The binder covers one face of a helix, the loop that follows it and part of a second loop on a RusA family crossover junction endodeoxyribonuclease. All structures and binding effects described here are inferred by computation, not observed.

Target sequence: MSVRRGKYVVANNADKLYSWRQDVAARALEHLPESWNKEAPVSLRCEFVFPRPKGHFSTAKGRTHETVPSAPIHHIVPPDNDKLVRAVGDALSVTRAVLRDDSLIVSIHSLKRYARHDEPVGTTITVTALDS

Starting antibody Fv: VH: EVQLVQSGAEVKKPGASVKVSCKASGYNVAYRSMHWVRQAPGQGLEWIGYILPILGRITYRRKFQGRVTMTADTSTSTVYMELSSLRSEDTAVYYCARFKGEESALAYWGQGTLVTVSS VL: DVQVTQSPSSLSASVGDRVTITCRSSQSLVNVVGKNLLSWYLHKPGKAPQLLIYEASNRASGVPDRFSGSGSGTDFTLTISSLQPEDFATYYCQQTYSDVFTFGQGTKVEIK

A model of the two together, with the target as the first chain:
């Protein structure tokens, strides 16, 4: 069983999304275990951590790290979670070296959310090889 | 077993170019990044850049941009680094090194290639 | 570019001494899964560099347990608990957090 990790910036437009997918592919290849089987069925876990806009925080002195009551808890704006997952699947299969084909992804668990206080933003991608 | 074997020592004049080879065995060279590092006499290790052949992804340290070219020949399992417009300060031992993902570090190293630039 | 700076530049020590080398990064090297992407290498003249410590604190295969790494974020330490004759070398830290891998300037450990 193997785990893939990467720090990636998620983009809102096609040009930046293409660059982001290239970064995911490169990081996946660099972190590939020495004995990885690209033919194995896999489960995919994604966690997309976004920066919270400054307008969500209190302007009160000493409380600027606190969100205001009107700030949404969840990340409910673009980009869409399913579009992000599709981009990950494409990135993992583009070279046919991490995954021979994205049809090998038999299960997906994905969350997009805001960063917690002092949490680094980025994307975590976990590819777990399954018994076939 | 991963092994990296580099080409032999070179003597060059200022203004010339040098092309150092790194022949890889024990893995598919196309799928892993190959890094280049040098050490000039009396100096520390200096990272030059890398190539990830299957994606055509190449990154050079800014000071080498425009003078360094990295290529790969996957059919011979060989990666090349060419440095042009050589100066005396380019005299160094040049190493190829392969990143190991489980360790997030340069775990495999070539034996080094001495490049001497003298008039 | 992410800069890493070592201290000291050189030191003199005797066999059996405890040696401490520090590495400071211009920015945090913690990735999104909590790993510190800093490594330590040993380099002797005429030999290829040797990986000693990866992810700040893990010894690479075959590295003696007198070598240990510690630290997180921006401040990192390599410790040699009892210096041996074969440990006289130059030591380098390197960050692999960014796409441009950078080495520290090195610390030469010399026999007193």
């Amino acid at each position: 069983m193997s785990v893939r990790r990467g720090k990636y910036v998620v983009a809102n437009n096609a040009d930046k999304l293409y660059s982001w997918r290239q970064d995911v592919a490169a990081r996946a290849l660099e972190h590939l275990p020495e004995s990885w089987n690209k033919e194995a069925p896999v489960s995919l876990r994604c966690e997309f951590v976004f920066p919270r806009p400054k307008g969500h925080f209190s302007t009160a002195k000493g409380r600027t790290h606190e969100t205001v009551p009107s700030a949404p808890i969840h990340h409910i704006v673009p980009p869409d979670n399913d579009k992000l997952v599709r981009a990950v699947g494409d990135a993992l299969s583009v070279t046919r070296a991490v995954l021979r084909d994205d049809s090998l992804i038999v299960s997906i668990h994905s969350l997009k959310r805001y960063a917690r206080h002092d949490e680094p933003v980025g994307t975590t991608i976990t590819v777990t090889a399954l018994d076939s | 077993e991963v092994q990296l074997v580099q080409s032999g020592a070179e003597v060059k004049k200022p203004g010339a170019s040098v092309k150092v080879s790194c022949k890889a065995s024990g893995y598919n060279v196309a799928y892993r990044s190959m890094h280049w590092v040098r050490q000039a006499p009396g100096q520390g290790l200096e990272w030059i850049g890398y190539i990830l052949p299957i994606l055509g992804r190449i990154t050079y340290r800014r000071k080498f941009q425009g003078r360094v070219t990295m290529t790969a020949d996957t059919s011979t399992s060989t990666v090349y680094m060419e440095l042009s417009s050589l100066r005396s300060e380019d005299t160094a031992v040049y190493y190829c090194a392969r990143f190991k993902g489980e360790e997030s570090a340069l775990a495999y190293w070539g034996q080094g290639t001495l490049v001497t630039v003298s008039s | 570019d992410v800069q890493v700076t070592q201290s000291p530049s050189s030191l003199s020590a005797s066999v059996g001494d405890r040696v401490t080398i520090t590495c400071r990064s211009s920015q945090s090297l913690v990735n999104v899964v909590g790993k510190n992407l800093l490594s330590w290498y040993l380099h002797k003249p005429g030999k290829a560099p040797q990986l000693l410590i990866y992810e700040a604190s893990n010894r690479a295969s075959g590295v003696p347990d007198r070598f240990s790494g510690s630290g997180s974020g921006t401040d990192f330490t390599l410790t040699i608990s009892s210096l041996q004759p074969e440990d006289f070398a130059t030591y380098y830290c390197q960050q692999t957090y960014s796409d441009v891998f950078t080495f520290g300037q090195g610390t030469k450990v010399e026999i007193k």

Binder residues carry H: (heavy chain) or L: (light chain), and target residues have no prefix. Numbering is sequential along each chain. Each trial modifies the current lead, initially the starting design, and substitutions are carried forward only where stated.

Trial 1 makes L:V33L in CDR-L1, where the valine grazes Thr124. Versus the current lead, the variant is predicted to be an equally good binder. The leucine rests against Ser2, a peripheral contact that apparently adds little.

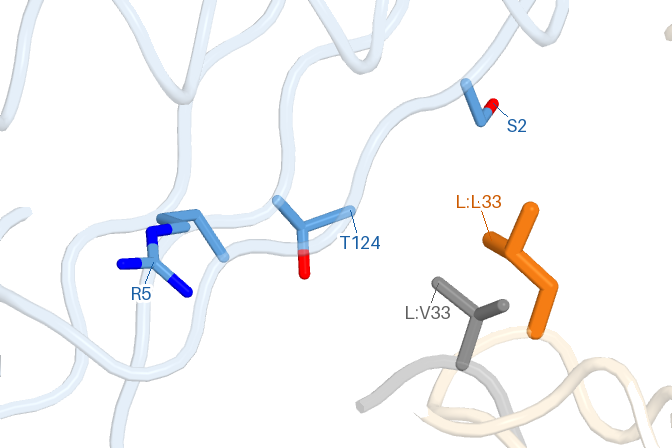
L:V33L with Ser2, Arg5 and Thr124, showing the old side chain in gray, the new in orange and target residues in blue. Only one of the repeated predictions is pictured each time, with dashes for its possible hydrogen bonds; the text counts only contacts that most of the models share.

Trial 2 makes H:Y31F in CDR-H1, where the tyrosine lies against Ala97. With this substitution, predicted affinity holds steady. Phenylalanine keeps the contact, suggesting that the hydroxyl is dispensable.

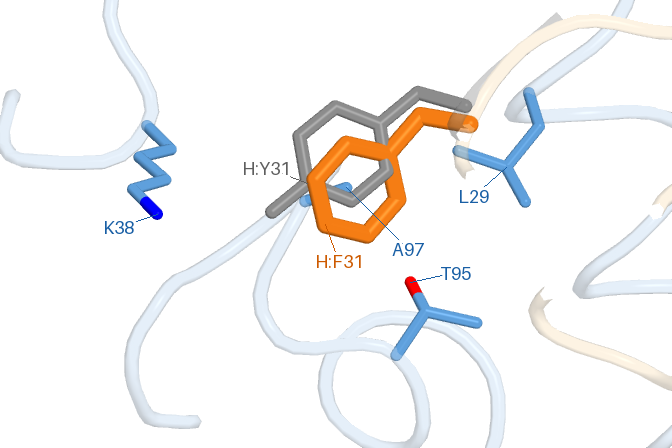
H:Y31F with target residues Leu29, Lys38, Thr95 and Ala97.

Trial 3 introduces H:I54M in CDR-H2, replacing an isoleucine that touches Thr95. The computed effect on binding is detrimental. Methionine still meets Thr95, and a like-charge approach between H:Glu102 and Glu34 disappears, so the contacts do not explain the loss. The stiffer, branched isoleucine may simply fit better.

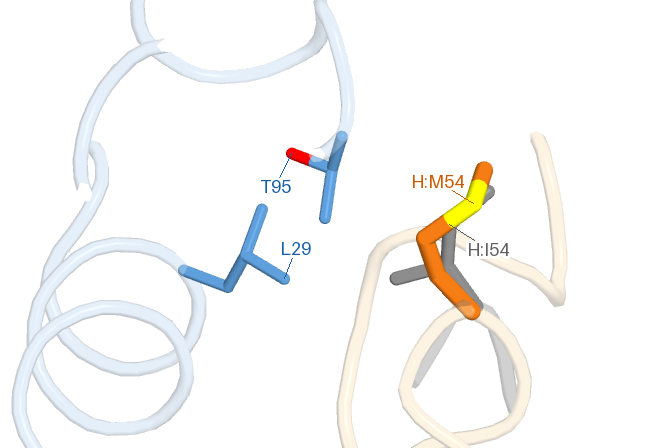
H:I54M with target residues Leu29 and Thr95.

Trial 4 combines H:R57N and H:G101Q. In CDR-H2, H:Arg57 forms a salt bridge with Asp23 and leans on Ala26; in CDR-H3, H:Gly101 shares a backbone-to-backbone hydrogen bond with Glu30. The variant is expected to bind far less avidly than the current lead. It cannot be placed reliably on the target. Losing the charge pair or crowding the glycine site could be responsible, but the trial does not separate them.

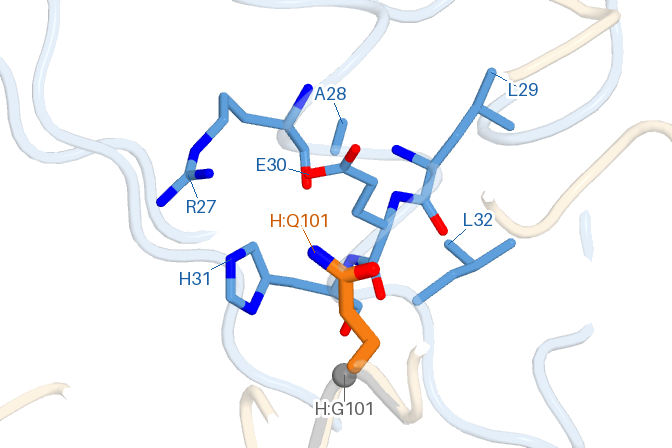
H:G101Q, overlaid on the earlier design's pose, with target residues Arg27 through Leu32.

Trial 5 makes H:R32I in CDR-H1. The arginine hydrogen-bonds to the backbone of Leu32 and Pro33 and packs against Leu32. Modelling estimates that the substitution greatly diminishes binding. No dependable binding geometry emerges, plausibly because an isoleucine side chain cannot donate hydrogen bonds to the backbone just past the helix.

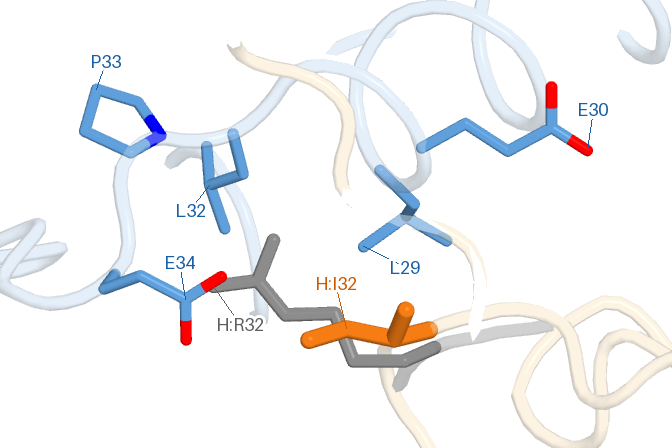
H:R32I, overlaid on the earlier design's pose, with target residues Leu32, Pro33 and Glu34.

Trial 6 replaces the same backbone-binding arginine through H:R32S. Versus the current lead, this variant is predicted to be a much weaker binder. Its placement is also uncertain. Serine is polar but short, so the two results together suggest a need for arginine's reach, combined with its hydrogen-bond donors or charge.

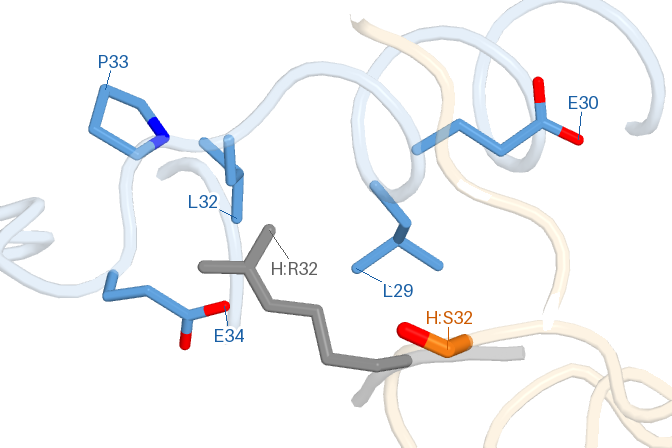
H:R32S with target residues Leu29, Glu30, Leu32, Pro33 and Glu34.

Trial 7 makes H:F99E in CDR-H3, where the phenylalanine lies against Glu30. Predicted affinity falls sharply. The model finds no convincing arrangement for the complex. A likely cause is repulsion between the new carboxylate and Glu30.

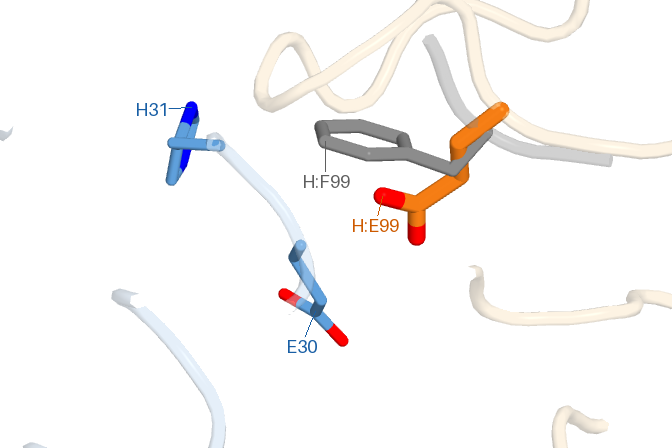
H:F99E, overlaid on the earlier design's pose, with target residues Glu30 and His31.

Trial 8 introduces H:S33Y in CDR-H1, where the serine only brushes Glu30. The computed effect on binding is favorable, and the variant becomes the current lead. Tyrosine packs against Glu30 and hydrogen-bonds to the backbone of Ala26. It seems to span a gap that serine leaves open, with the ring supplying surface and carrying the hydroxyl to the helix.

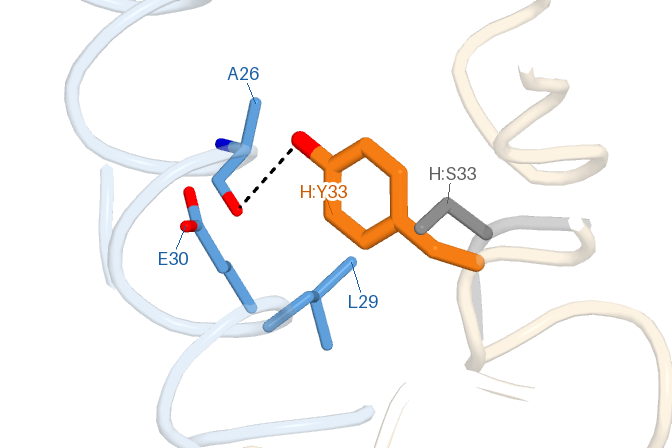
H:S33Y with target residues Ala26, Leu29 and Glu30.

Trial 9 pairs H:F99L with L:T96S. H:Phe99 touches Glu30, while L:Thr96 in CDR-L3 has no consistent target contact. The variant is predicted to bind more avidly than the current lead, and both substitutions are carried forward. Leucine retains the Glu30 contact, and the serine remains unengaged. Elsewhere, Glu34 gains a salt bridge from H:Arg32 and both a hydrogen bond and packing from H:Tyr108. The loops may settle more closely around Glu34, although neither substitution can be credited alone.

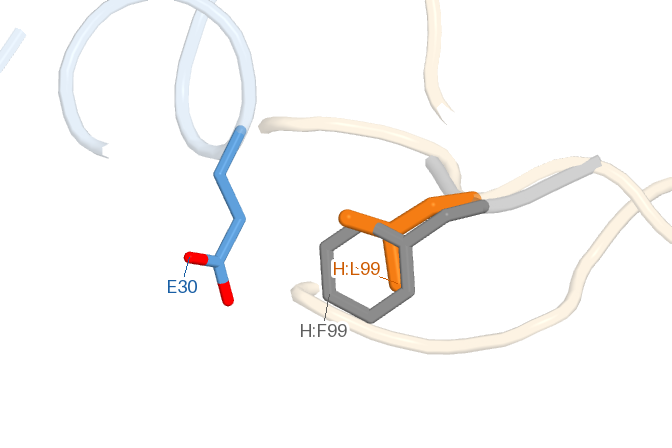
H:F99L with target residue Glu30.

Trial 10 combines H:Y108K and L:N31F. H:Tyr108 in CDR-H3 hydrogen-bonds to and packs against Glu34, whereas L:Asn31 in CDR-L1 makes no lasting contact. Modelling estimates that the pair diminishes binding. The lysine does not engage the target, despite a charge complementary to Glu34. The phenylalanine meets Arg4 and His31, and L:Val32 now touches Ser2 and Thr124. These light-chain contacts may fail to repay the loss of the tyrosine, but the two effects are not isolated.

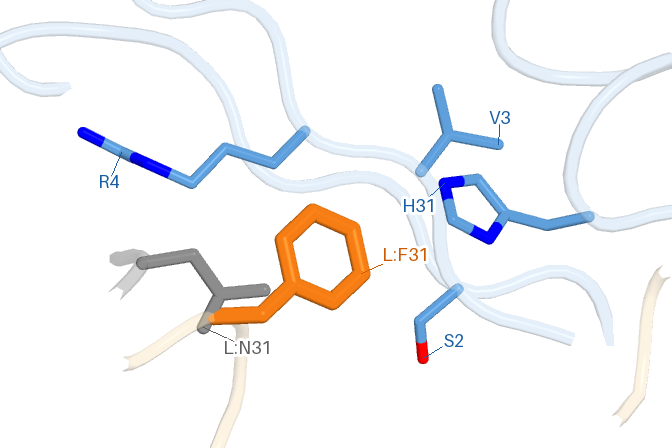
L:N31F with target residues Ser2, Val3, Arg4 and His31.

Trial 11 makes H:G101K. In the current lead, this glycine skims Glu30, His31, Leu32 and Glu34. Versus that lead, the variant is expected to be a far weaker binder. It has no well-defined position on the target. The nearby glutamates might seem to welcome lysine, so the result suggests too little room or a backbone shape that requires glycine. Either would also fit trial 4.

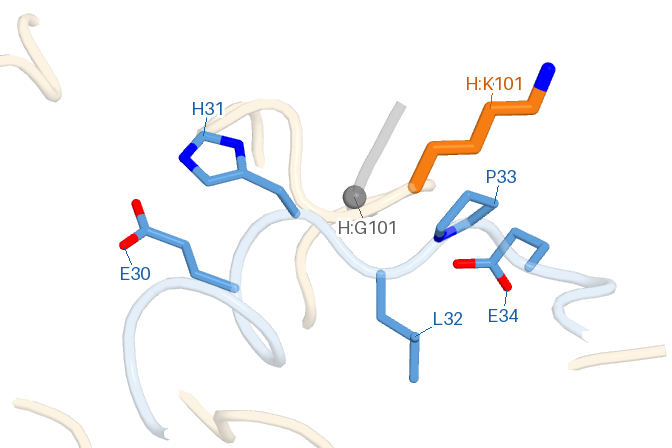
H:G101K, overlaid on the earlier design's pose, with target residues Glu30 through Glu34.

Trial 12 makes H:L55N in CDR-H2, where the leucine nestles against Ala25, Ala26 and Thr95. Through this substitution, predicted affinity drops steeply. Asparagine keeps only a glancing contact with Ala26. H:Arg57 comes near the like-charged Arg27, and H:Tyr108 loses its hold on Glu34, although the H:Gly101 backbone gains a hydrogen bond to that residue. A polar amide probably suits this methyl-rich patch poorly, and the disturbance appears to spread across the interface.

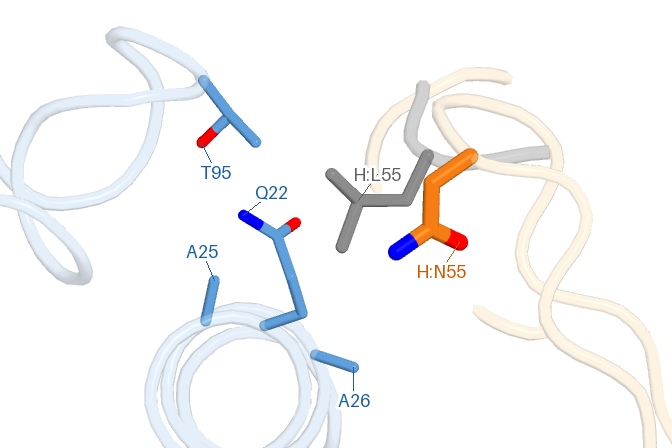
H:L55N with target residues Gln22, Ala25, Ala26 and Thr95.

Trial 13 introduces L:N31S at the asparagine that lacks a stable target contact. The computed effect on binding is neutral. Serine makes no persistent contact either, consistent with a position at the margin of the interface.

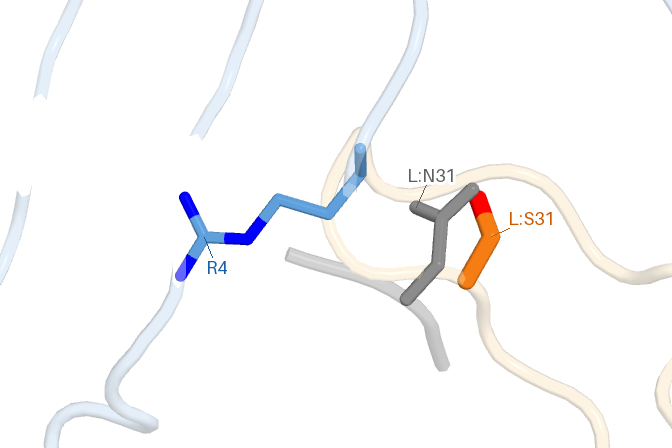
L:N31S with target residue Arg4.

Trial 14 makes H:Y31I, replacing the tyrosine that rests on Ala97. The variant is predicted to bind more avidly than the current lead and takes its place. Isoleucine touches the same residue, so the contacts alone do not explain the gain. Since phenylalanine is modelled as neutral in an earlier background, a compact, branched side chain may fit here better than a ring.

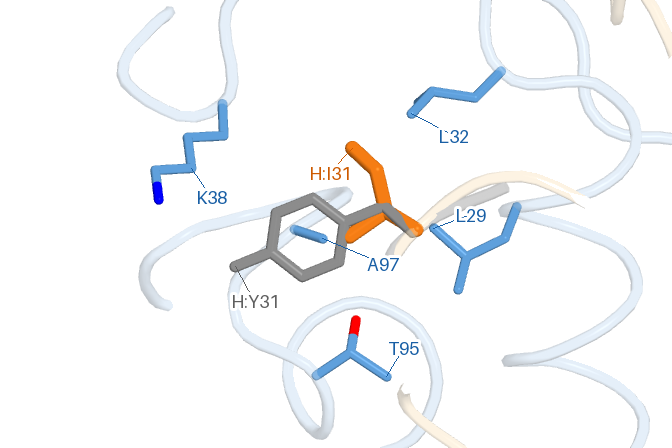
H:Y31I with target residues Leu29, Leu32, Lys38, Thr95 and Ala97.

Trial 15 combines H:Y33R and H:E102R. H:Tyr33 hydrogen-bonds to the Ala26 backbone and lies against Leu29 and Glu30. H:Glu102 in CDR-H3 touches Pro33 and Glu34 and hydrogen-bonds to the Glu34 backbone, despite their like charges. Modelling estimates that the pair greatly diminishes binding. H:Arg33 forms a salt bridge with Glu30, while H:Arg102 merely grazes Met1 and His31. Glu34 loses its packing with H:Lys100 and its hydrogen bond from H:Tyr108. New hydrogen bonds join H:Arg57 to the Gln22 backbone and the H:Gly101 backbone to Glu34, and L:Val32 meets Pro120. Better charge matching apparently cannot replace the original close fit, though either substitution could dominate the loss.

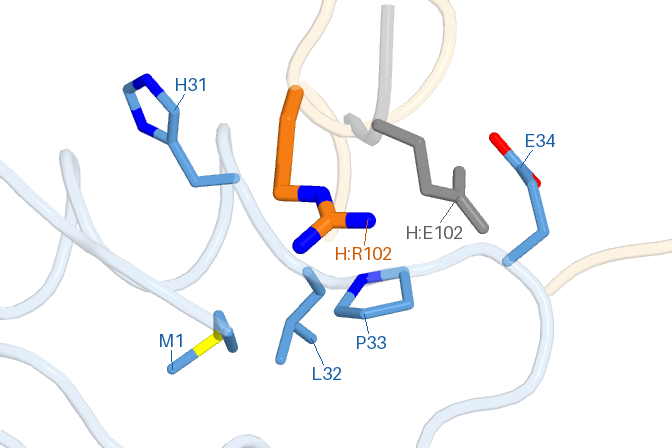
H:E102R with target residues Met1, His31, Leu32, Pro33 and Glu34.

The best design overall comes from trial 14 and carries H:Y31I, H:S33Y, H:F99L and L:T96S. It is predicted to bind far better than the starting design, and its interface is modelled with confidence.

Final sequence: VH: EVQLVQSGAEVKKPGASVKVSCKASGYNVAIRYMHWVRQAPGQGLEWIGYILPILGRITYRRKFQGRVTMTADTSTSTVYMELSSLRSEDTAVYYCARLKGEESALAYWGQGTLVTVSS VL: DVQVTQSPSSLSASVGDRVTITCRSSQSLVNVVGKNLLSWYLHKPGKAPQLLIYEASNRASGVPDRFSGSGSGTDFTLTISSLQPEDFATYYCQQSYSDVFTFGQGTKVEIK

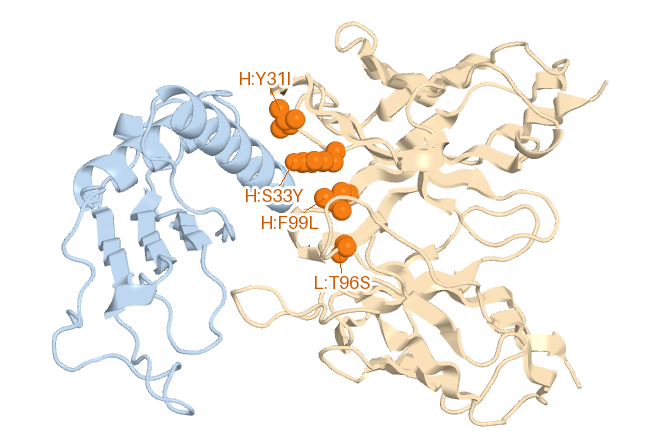
The final complex, with the target in pale blue, the binder in pale orange and side chains that differ from the start as orange spheres.

The predictions favor an interface carried by the heavy chain. Along the helix and the Thr95 and Ala97 loop, they favor aliphatic side chains: H:Ile31, H:Ile54 and H:Leu55, beside the untested H:Leu52. Tyrosine suits H:33, where it reaches the Ala26 backbone, and a nonpolar residue suits H:99, against Glu30. H:Arg57 pairs with Asp23, although its contribution is not isolated. Past the helix, the predictions favor H:Arg32 for bonding to the target backbone and glycine at H:101, with H:Arg98, H:Lys100, H:Glu102 and H:Tyr108 gathered around Glu34.

They disfavor shorter, uncharged residues at H:32, methionine at H:54, a polar amide at H:55, an acid at H:99 and long side chains at H:101. Extra CDR-L1 contacts bring no evident benefit. Although the site is rich in acidic residues, every variant that adds positive charge is predicted to bind less well, so preserving close packing and backbone hydrogen bonds appears the better guide.